Mutations in a minibinder designed against a cold shock domain-containing protein

Target, from Alphaproteobacteria (possibly a single domain of the protein): MRQGKVKWYNGKKCFGFITPDTPNENGNTDDVFVHSSSLKAAGIRFLNENDIVEFEEEVRNDKLSATTITLIQRDEESARRFQERRAERRRAIEDRKQREEKSTRRGFAFWKK

Starting binder, 63 residues: SPPPSPEEEARGAAYAIATLIYLVKQGKIEEARNLIKEFKKSDFAEVGELLERIYEEMKKAME

The predicted pose of the binder on its target:
């Protein structure tokens, strides 16, 4: 098994990539593809950027794919930034919604002339 | 971390195709069908549709 860091994972698109820490036995340093099916098999709901994983791999049509994945450590900074961005997006959505409601009321009154 | 670039999405599609071809050639047909199904219901559904077309063409070639 090799260890690596999650480069990124998109749960909505069901895939991502792992950047290995070391070359494999053939000296290959390529990113390793991960699909949601491998995560489900391991009981992992999602991955964040820079999460540390251990994995087995195989070559599929000259491309490296993860077969077995173990979550070693969550990256706490990425988890915190994710939570902060969610809070910012919620606030931004609420502010935009309030501005749109205010603008719509003004526009509606204009049209009633 | 930013969302994946169009280039990274294209790379992901290439890996999904490679995985499908591998599964069909290994006779792992149920896994191939599941891969197609999972992508088709995801936000990467266009790749799921492409995988399905490739799968059907491969079946024709294998009779």
């Amino acid at each position: 098994m090799r260890q690596g860091k999650v480069k990124w994972y998109n749960g909505k698109k069901c895939f991502g990539f792992i950047t290995p820490d070391t070359p494999n036995e053939n000296g290959n340093t390529d990113d390793v593809f991960v699909h949601s099916s491998s995560l489900k098999a391991a009981g992992i709901r999602f991955l964040n950027e820079n999460d540390i994983v251990e994995f087995e791999e195989e070559v599929r049509n000259d491309k490296l794919s993860a077969t077995t994945i173990t979550l070693i450590q969550r990256d706490e900074e990425s988890a915190r930034r994710f939570q902060e961005r969610r809070a910012e997006r919620r606030r931004a959505i609420e502010d935009r919604k309030q501005r749109e409601e205010k603008s719509t009321r003004r526009g509606f009154a204009f049209w009633k002339k | 971390s930013p969302p994946p670039s169009p280039e990274e999405e294209a790379r992901g599609a290439a890996y999904a195709i490679a995985t499908l071809i591998y599964l069909v050639k290994q006779g792992k047909i149920e896994e191939a069908r599941n891969l197609i199904k999972e992508f088709k219901k995801s936000d990467f559904a266009e790749v799921g549709e492409l995988l399905e077309r490739i799968y059907e063409e491969m079946k024709k070639a294998m009779e």

The site lay mainly on the target's β-strands, where Trp8, Phe15, Phe17, Phe33 and His35 formed an aromatic surface bordered by charged residues, including Lys7, Lys13, Asp31, Glu58, Arg60 and Lys63. The binder met it with helices 1 and 2 and the adjoining loops. All structures and effects described here were computed, and none was confirmed by experiment. Each mutant of the binder was made from, and compared with, the best design so far (the incumbent), initially the starting sequence.

(1) L35I and D43S altered helix 2 and the following loop. Leu35 had packed on target His35, while Asp43 lay against target Lys12, joined by a backbone-to-backbone hydrogen bond. The pair was predicted to be neutral and was not kept. Both replacements preserved these contacts, and Ser43 added a hydrogen bond to the Lys12 backbone. The exchange was probably tolerated because isoleucine resembles leucine and main-chain bonding needs no particular side chain.

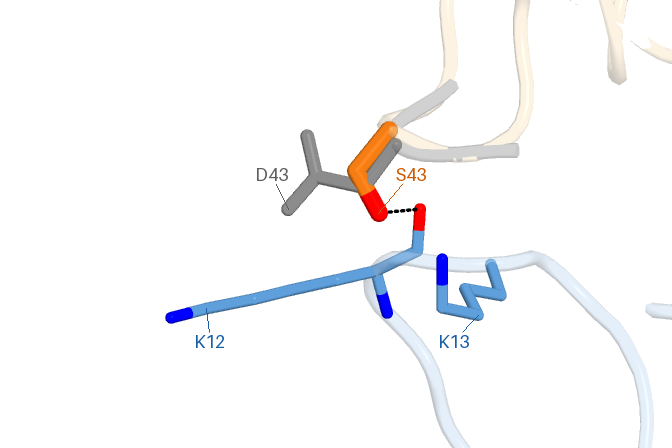
D43S beside target Lys12 and Lys13, with the old side chain in gray, the new one in orange and target residues in blue. Only one of the repeated predictions is pictured each time, with dashes for its possible hydrogen bonds; the text counts only contacts that most of the models share.

(2) S1A, A16D and S42A were combined. N-terminal Ser1 had hydrogen-bonded to target Glu49, Ala16 in helix 1 grazed target Phe33, and loop residue Ser42 rested on target Lys13 and Cys14. Predicted affinity was much lower, and the binder could not be placed reliably. A charge near Phe33 or the loss of either hydroxyl may have been responsible.

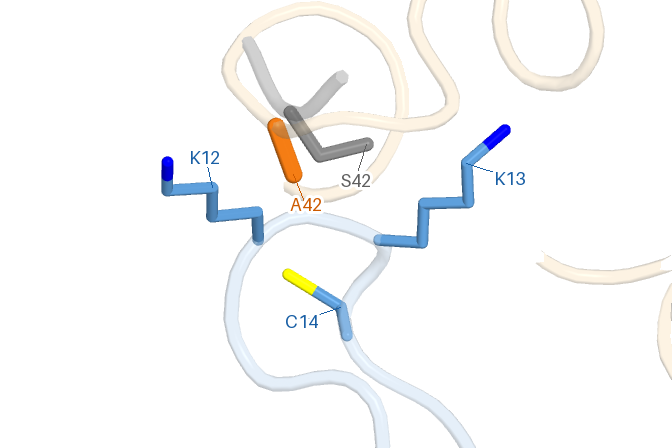
S42A near target Lys12, Lys13 and Cys14, with the mutant superimposed on the incumbent's pose.

(3) E8Y, I21T and F44E came next. In helix 1, Glu8 had formed a salt bridge with target Lys7 and packed on target Trp8, while Ile21 brushed target Asn61. Loop residue Phe44 lay on target Lys13 and Phe15. The mutant was predicted to bind worse, with no dependable binding geometry. Losing the ion pair and putting a carboxylate beside Phe15 were both plausible causes.

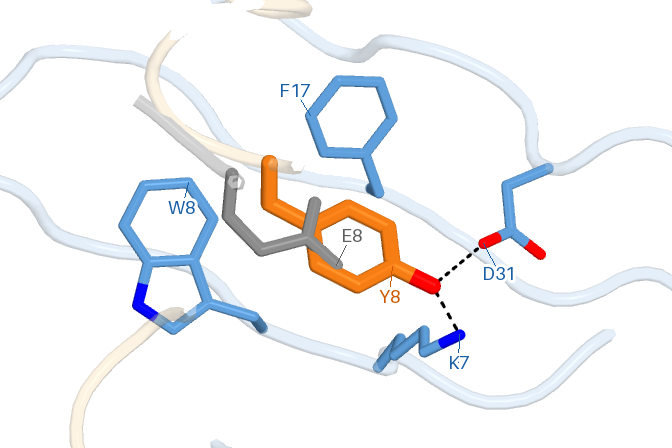
E8Y with target Lys7, Trp8, Phe17 and Asp31.

(4) F44Y alone added a hydroxyl to the ring that packed on target Lys13 and Phe15. It was predicted to be strongly deleterious, and its contacts could not be assigned. The position may have required both the size and the nonpolar character of phenylalanine.

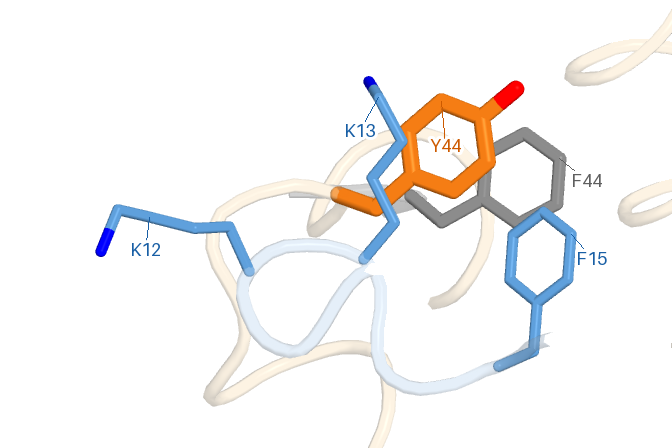
F44Y with target Lys12, Lys13 and Phe15.

(5) S1V, E9Q and A16G replaced the serine bonded to target Glu49, the helix 1 glutamate paired with target Lys13, and the alanine skimming target Phe33. Much weaker binding was predicted, in an uncertain orientation. Glutamine cannot form a salt bridge and glycine tends to destabilize helices, but neither effect was isolated.

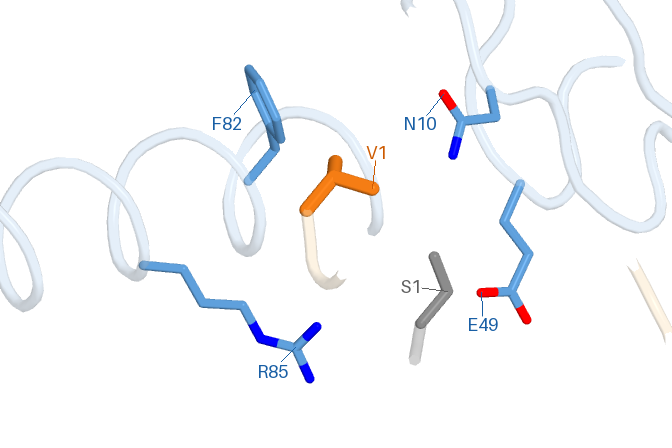
S1V near target Asn10, Glu49, Phe82 and Arg85, with the mutant overlaid on the incumbent's pose.

(6) E8L and F44W changed the glutamate that engaged target Lys7 and Trp8 and the ring against target Lys13 and Phe15. Predicted affinity was lower, and the complex was poorly defined. Leucine offered Lys7 no countercharge, and tryptophan may have been too bulky.

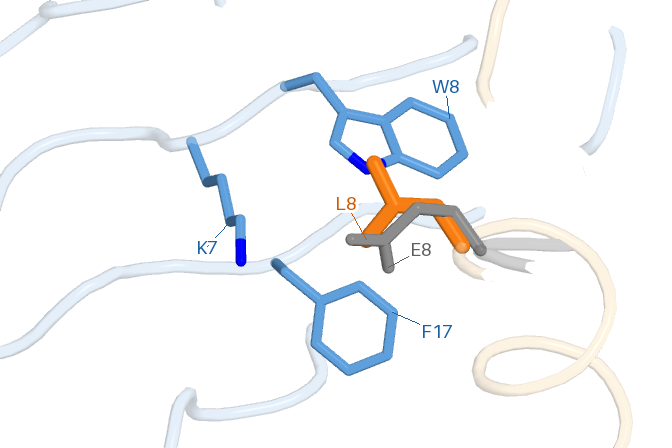
E8L with target Lys7, Trp8 and Phe17.

(7) S1K, A18T and S42Q enlarged small residues: Ser1, bonded to target Glu49; Ala18 in helix 1, against target Lys63; and Ser42, on target Lys13 and Cys14. This mutant was predicted to bind far worse and had no trustworthy placement. Crowding at position 18 or 42 was one possible explanation.

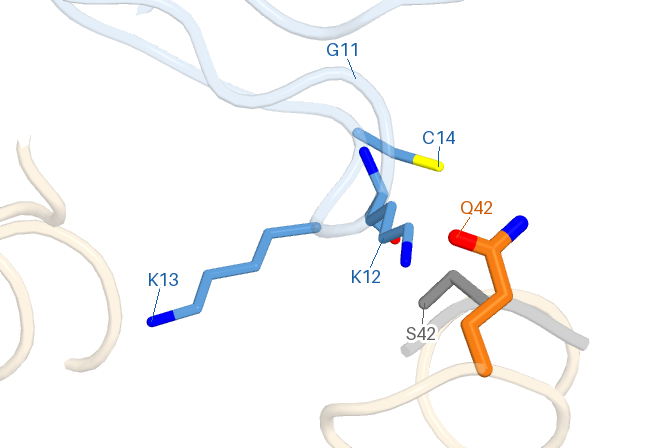
S42Q with target Gly11, Lys12, Lys13 and Cys14.

(8) A14M, Y15D and Y22K all fell in helix 1. Ala14 had only just reached target Lys63, whereas Tyr15 packed on target Phe17, Phe33 and Lys63. Tyr22 lay against target Glu58 and Arg60, hydrogen-bonding to the former. The set was predicted to be highly deleterious and left the interface unresolved. Exchanging well-packed rings for charged groups probably removed much of the nonpolar contact.

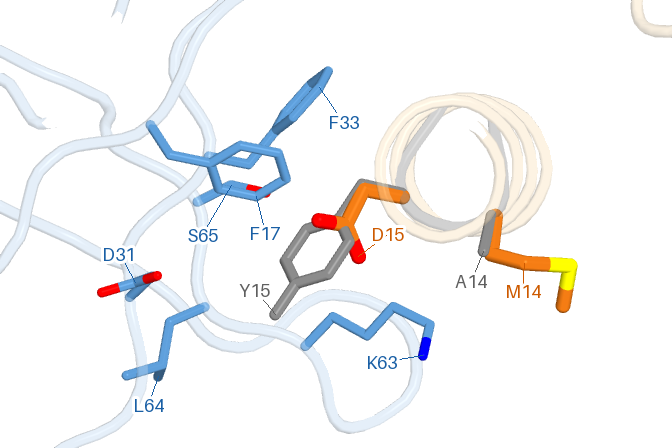
Y15D and A14M near target Phe17, Phe33 and Lys63, with the mutant mapped onto the incumbent's pose.

(9) Y15R and L35E put charges in place of the tyrosine on target Phe17, Phe33 and Lys63 and the leucine on target His35. Predicted affinity fell, and no convincing arrangement emerged. Either charge may have been costly to bury against aromatic rings.

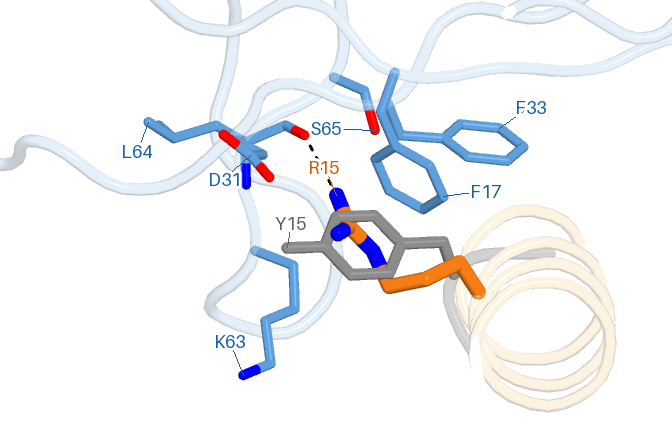
Y15R, from the double mutant, with target Phe17, Asp31, Phe33 and Lys63.

(10) E9R and S42T altered neighbors of target Lys13: Glu9, its salt-bridge partner, and Ser42, which also touched target Cys14. Predicted affinity was far lower, and the new contacts were indeterminate. Arginine could have repelled Lys13, or the branched threonine could have crowded the loop.

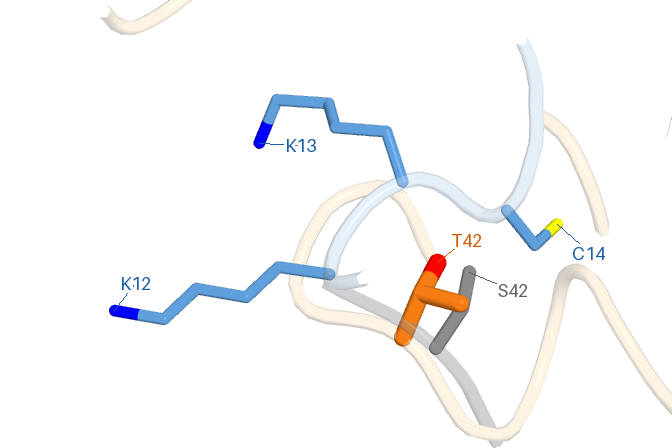
S42T with target Lys12, Lys13 and Cys14.

(11) Y15R was then tested alone, replacing the ring lodged against target Phe17, Phe33 and Lys63. It was predicted to bind much worse, again without a reliable geometry. This pointed to a need for aromatic packing rather than charge, consistent with the mutants in paragraphs 8 and 9.

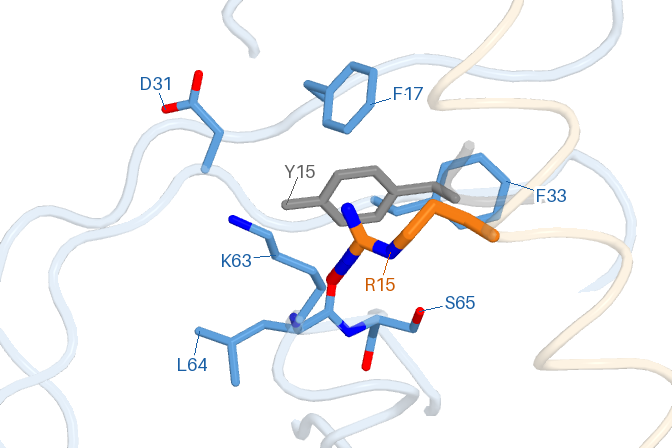
Y15R as a single mutation, with target Phe17, Asp31, Phe33 and Lys63.

(12) G12A, E38D and A45P touched each of the binder's helices. Gly12 had lightly contacted target Phe15, Phe17 and Phe33; Glu38 packed on target His35 and paired with target Lys40; Ala45, in helix 3, made no persistent contact. The combination was predicted to be severely deleterious, leaving the binder's position uncertain. A methyl group at position 12 may have collided with the rings, or proline may have distorted the backbone.

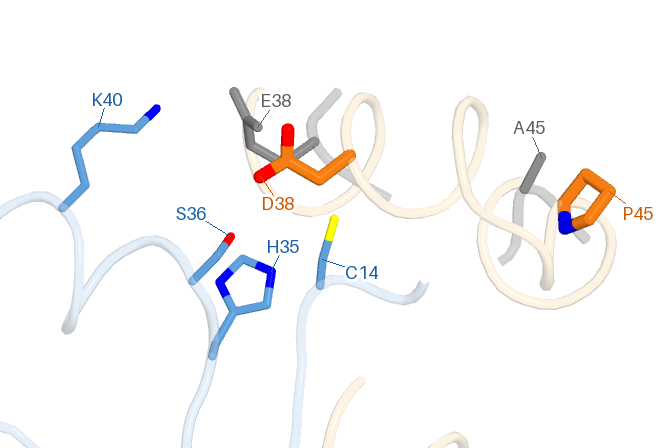
E38D and A45P with target Cys14, His35, Ser36 and Lys40.

(13) E8Q, E9M and R11M neutralized the start of helix 1. The glutamates had paired with target Lys7 and Lys13, respectively. Arg11 had bridged to target Asp31 and packed on target Phe17, though it sat near the like-charged Lys7. The mutant was predicted to bind worse and could not be positioned with confidence. The lost salt bridges presumably outweighed any relief of repulsion.

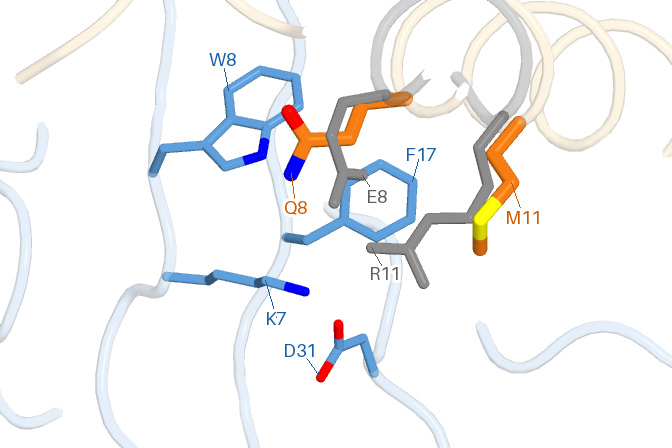
E8Q and R11M with target Lys7, Trp8, Phe17 and Asp31.

(14) R11Y and E38I substituted the arginine on target Phe17 and Asp31 and the glutamate on target His35 and Lys40. A large drop in affinity was predicted, with no credible interface. Neither replacement could form an ion pair, although their separate effects were unknown.

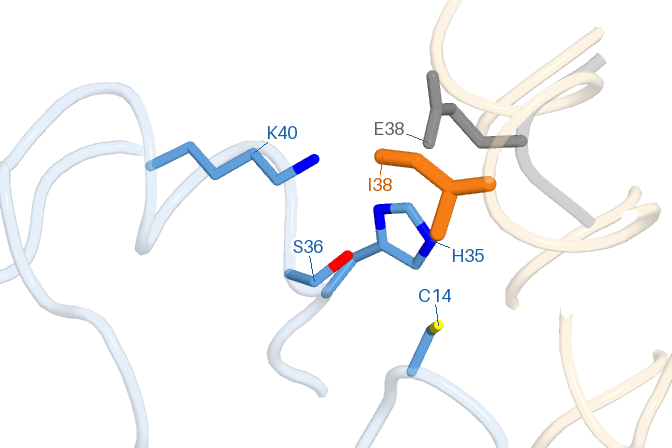
E38I with target Cys14, His35, Ser36 and Lys40.

(15) P3E and E38D changed Pro3, an N-terminal loop residue with no lasting target contact, and Glu38, which engaged target His35 and Lys40. Predicted affinity was higher, and this mutant became the incumbent. Glu3 grazed target Asn10 and Lys13, while Asp38 kept His35 but lost the Lys40 salt bridge. Target Lys13 gained packing from binder Pro4 and a backbone hydrogen bond from binder Asp43, but lost packing from binder Glu9. Extra negative charge near Lys13 may have helped. The Lys40 bridge appeared dispensable, making G12A or A45P the likelier culprit in paragraph 12.

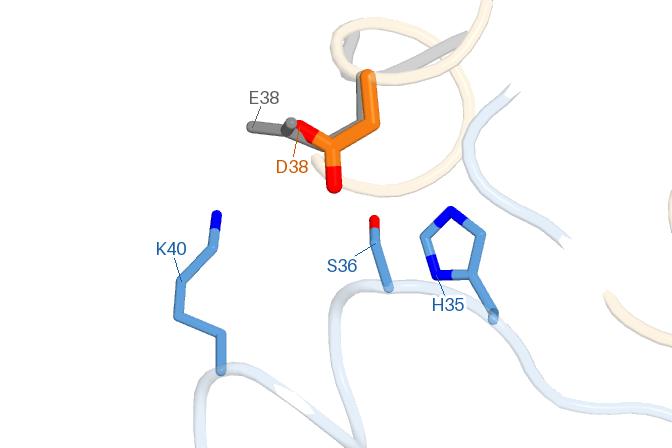
E38D with target His35, Ser36 and Lys40.

(16) L35F alone replaced the helix 2 leucine resting on target His35. It was predicted to be strongly beneficial and was carried forward. Phe35 packed on target Phe33 as well as His35. Elsewhere, binder Ser1 hydrogen-bonded to the backbone of target Tyr9, binder Ala18 made a backbone hydrogen bond to target Asn61, and binder Phe39 reached target Cys14. The ring probably covered aromatic surface that leucine and isoleucine could not span.

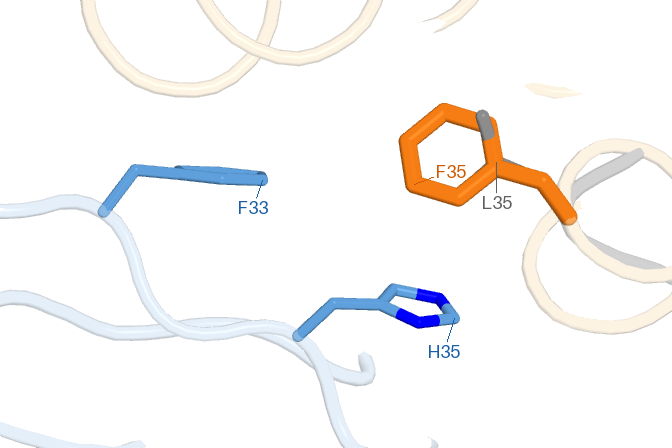
L35F with target Phe33 and His35.

(17) A18V and D38Q were introduced where Ala18 had contacted target Asn61 and Lys63, and Asp38 had lain on target His35. The mutant was predicted to bind far worse. Gln38 retained His35, touched target Ser37 and hydrogen-bonded to target Ser36. Val18 packed on target Arg60 and Asn61 but lost the backbone bond and the Lys63 contact, and binder Thr19 no longer packed on Arg60. As with threonine earlier, a branched residue at 18 may have disturbed the fit, although losing the charge at 38 could also have contributed.

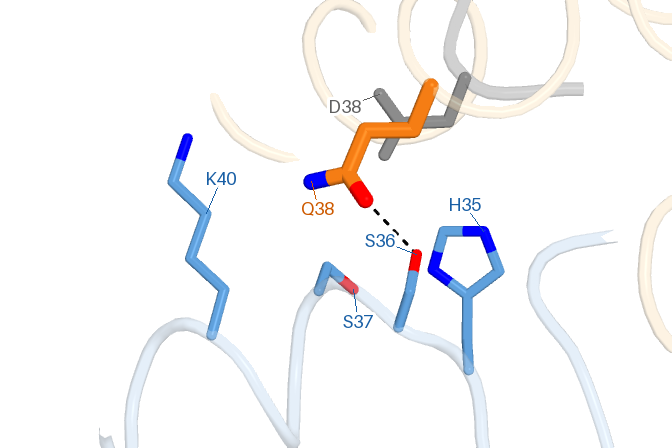
D38Q with target His35, Ser36, Ser37 and Lys40.

(18) L23Y in helix 1, V47L in helix 3 and C-terminal E63Q changed residues that had no consistent target contact. Predicted affinity rose, and all were retained. Tyr23 packed on target Arg60, and binder Asp43 gained packing on target Lys13, while Leu47 and Gln63 still made no regular contact. A ring against arginine was a plausible source of the gain, but it was not tested alone.

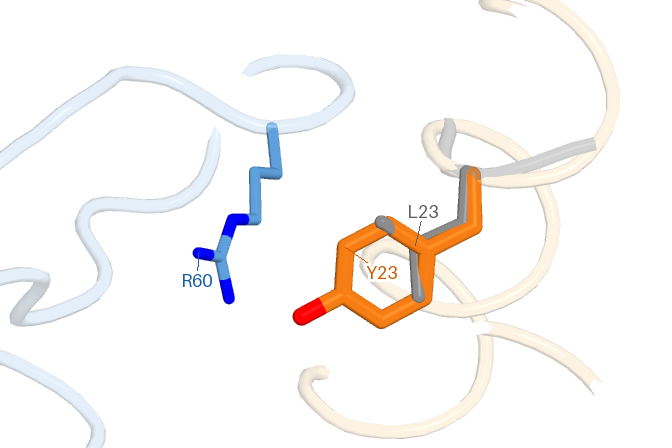
L23Y with target Arg60.

The best design carried P3E, L23Y, L35F, E38D, V47L and E63Q. It was predicted to bind far better than the starting sequence, through a confidently modelled interface in which Glu3 formed a salt bridge with target Lys13.

Final binder: SPEPSPEEEARGAAYAIATLIYYVKQGKIEEARNFIKDFKKSDFAELGELLERIYEEMKKAMQ

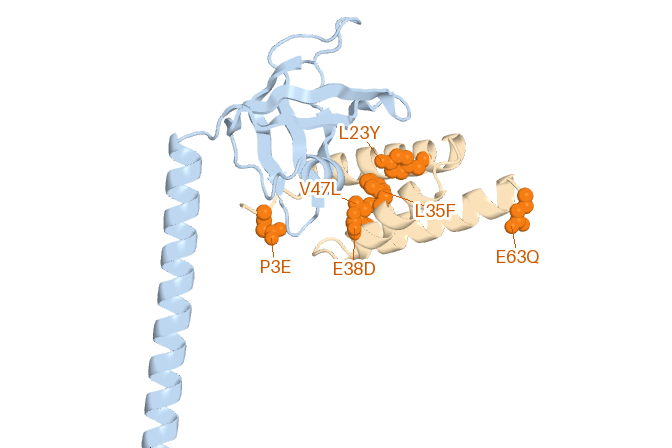
The final complex, with the target in pale blue, the binder in pale orange and side chains that differ from the start as orange spheres.

Overall, the predictions favored aromatic side chains over the target's aromatic surface. The clearest evidence, from single mutations, supported binder Tyr15 on target Phe17 and Phe33, binder Phe35 on target Phe33 and His35, and binder Phe44 on target Lys13 and Phe15. Binder Phe39 completed this patch, and binder Tyr22 and Tyr23 lay against target Arg60. At the rim, combined mutations suggested keeping complementary charges: binder Glu8 for target Lys7, Glu3 and Glu9 for target Lys13, and Arg11 for target Asp31, with an acidic residue at 38 beside target His35. The predictions argued against arginine at binder position 15 and even an added hydroxyl at 44. More tentatively, they disfavored removing the rim charges or replacing the binder's small residues Gly12, Ala16, Ala18 and Ser42.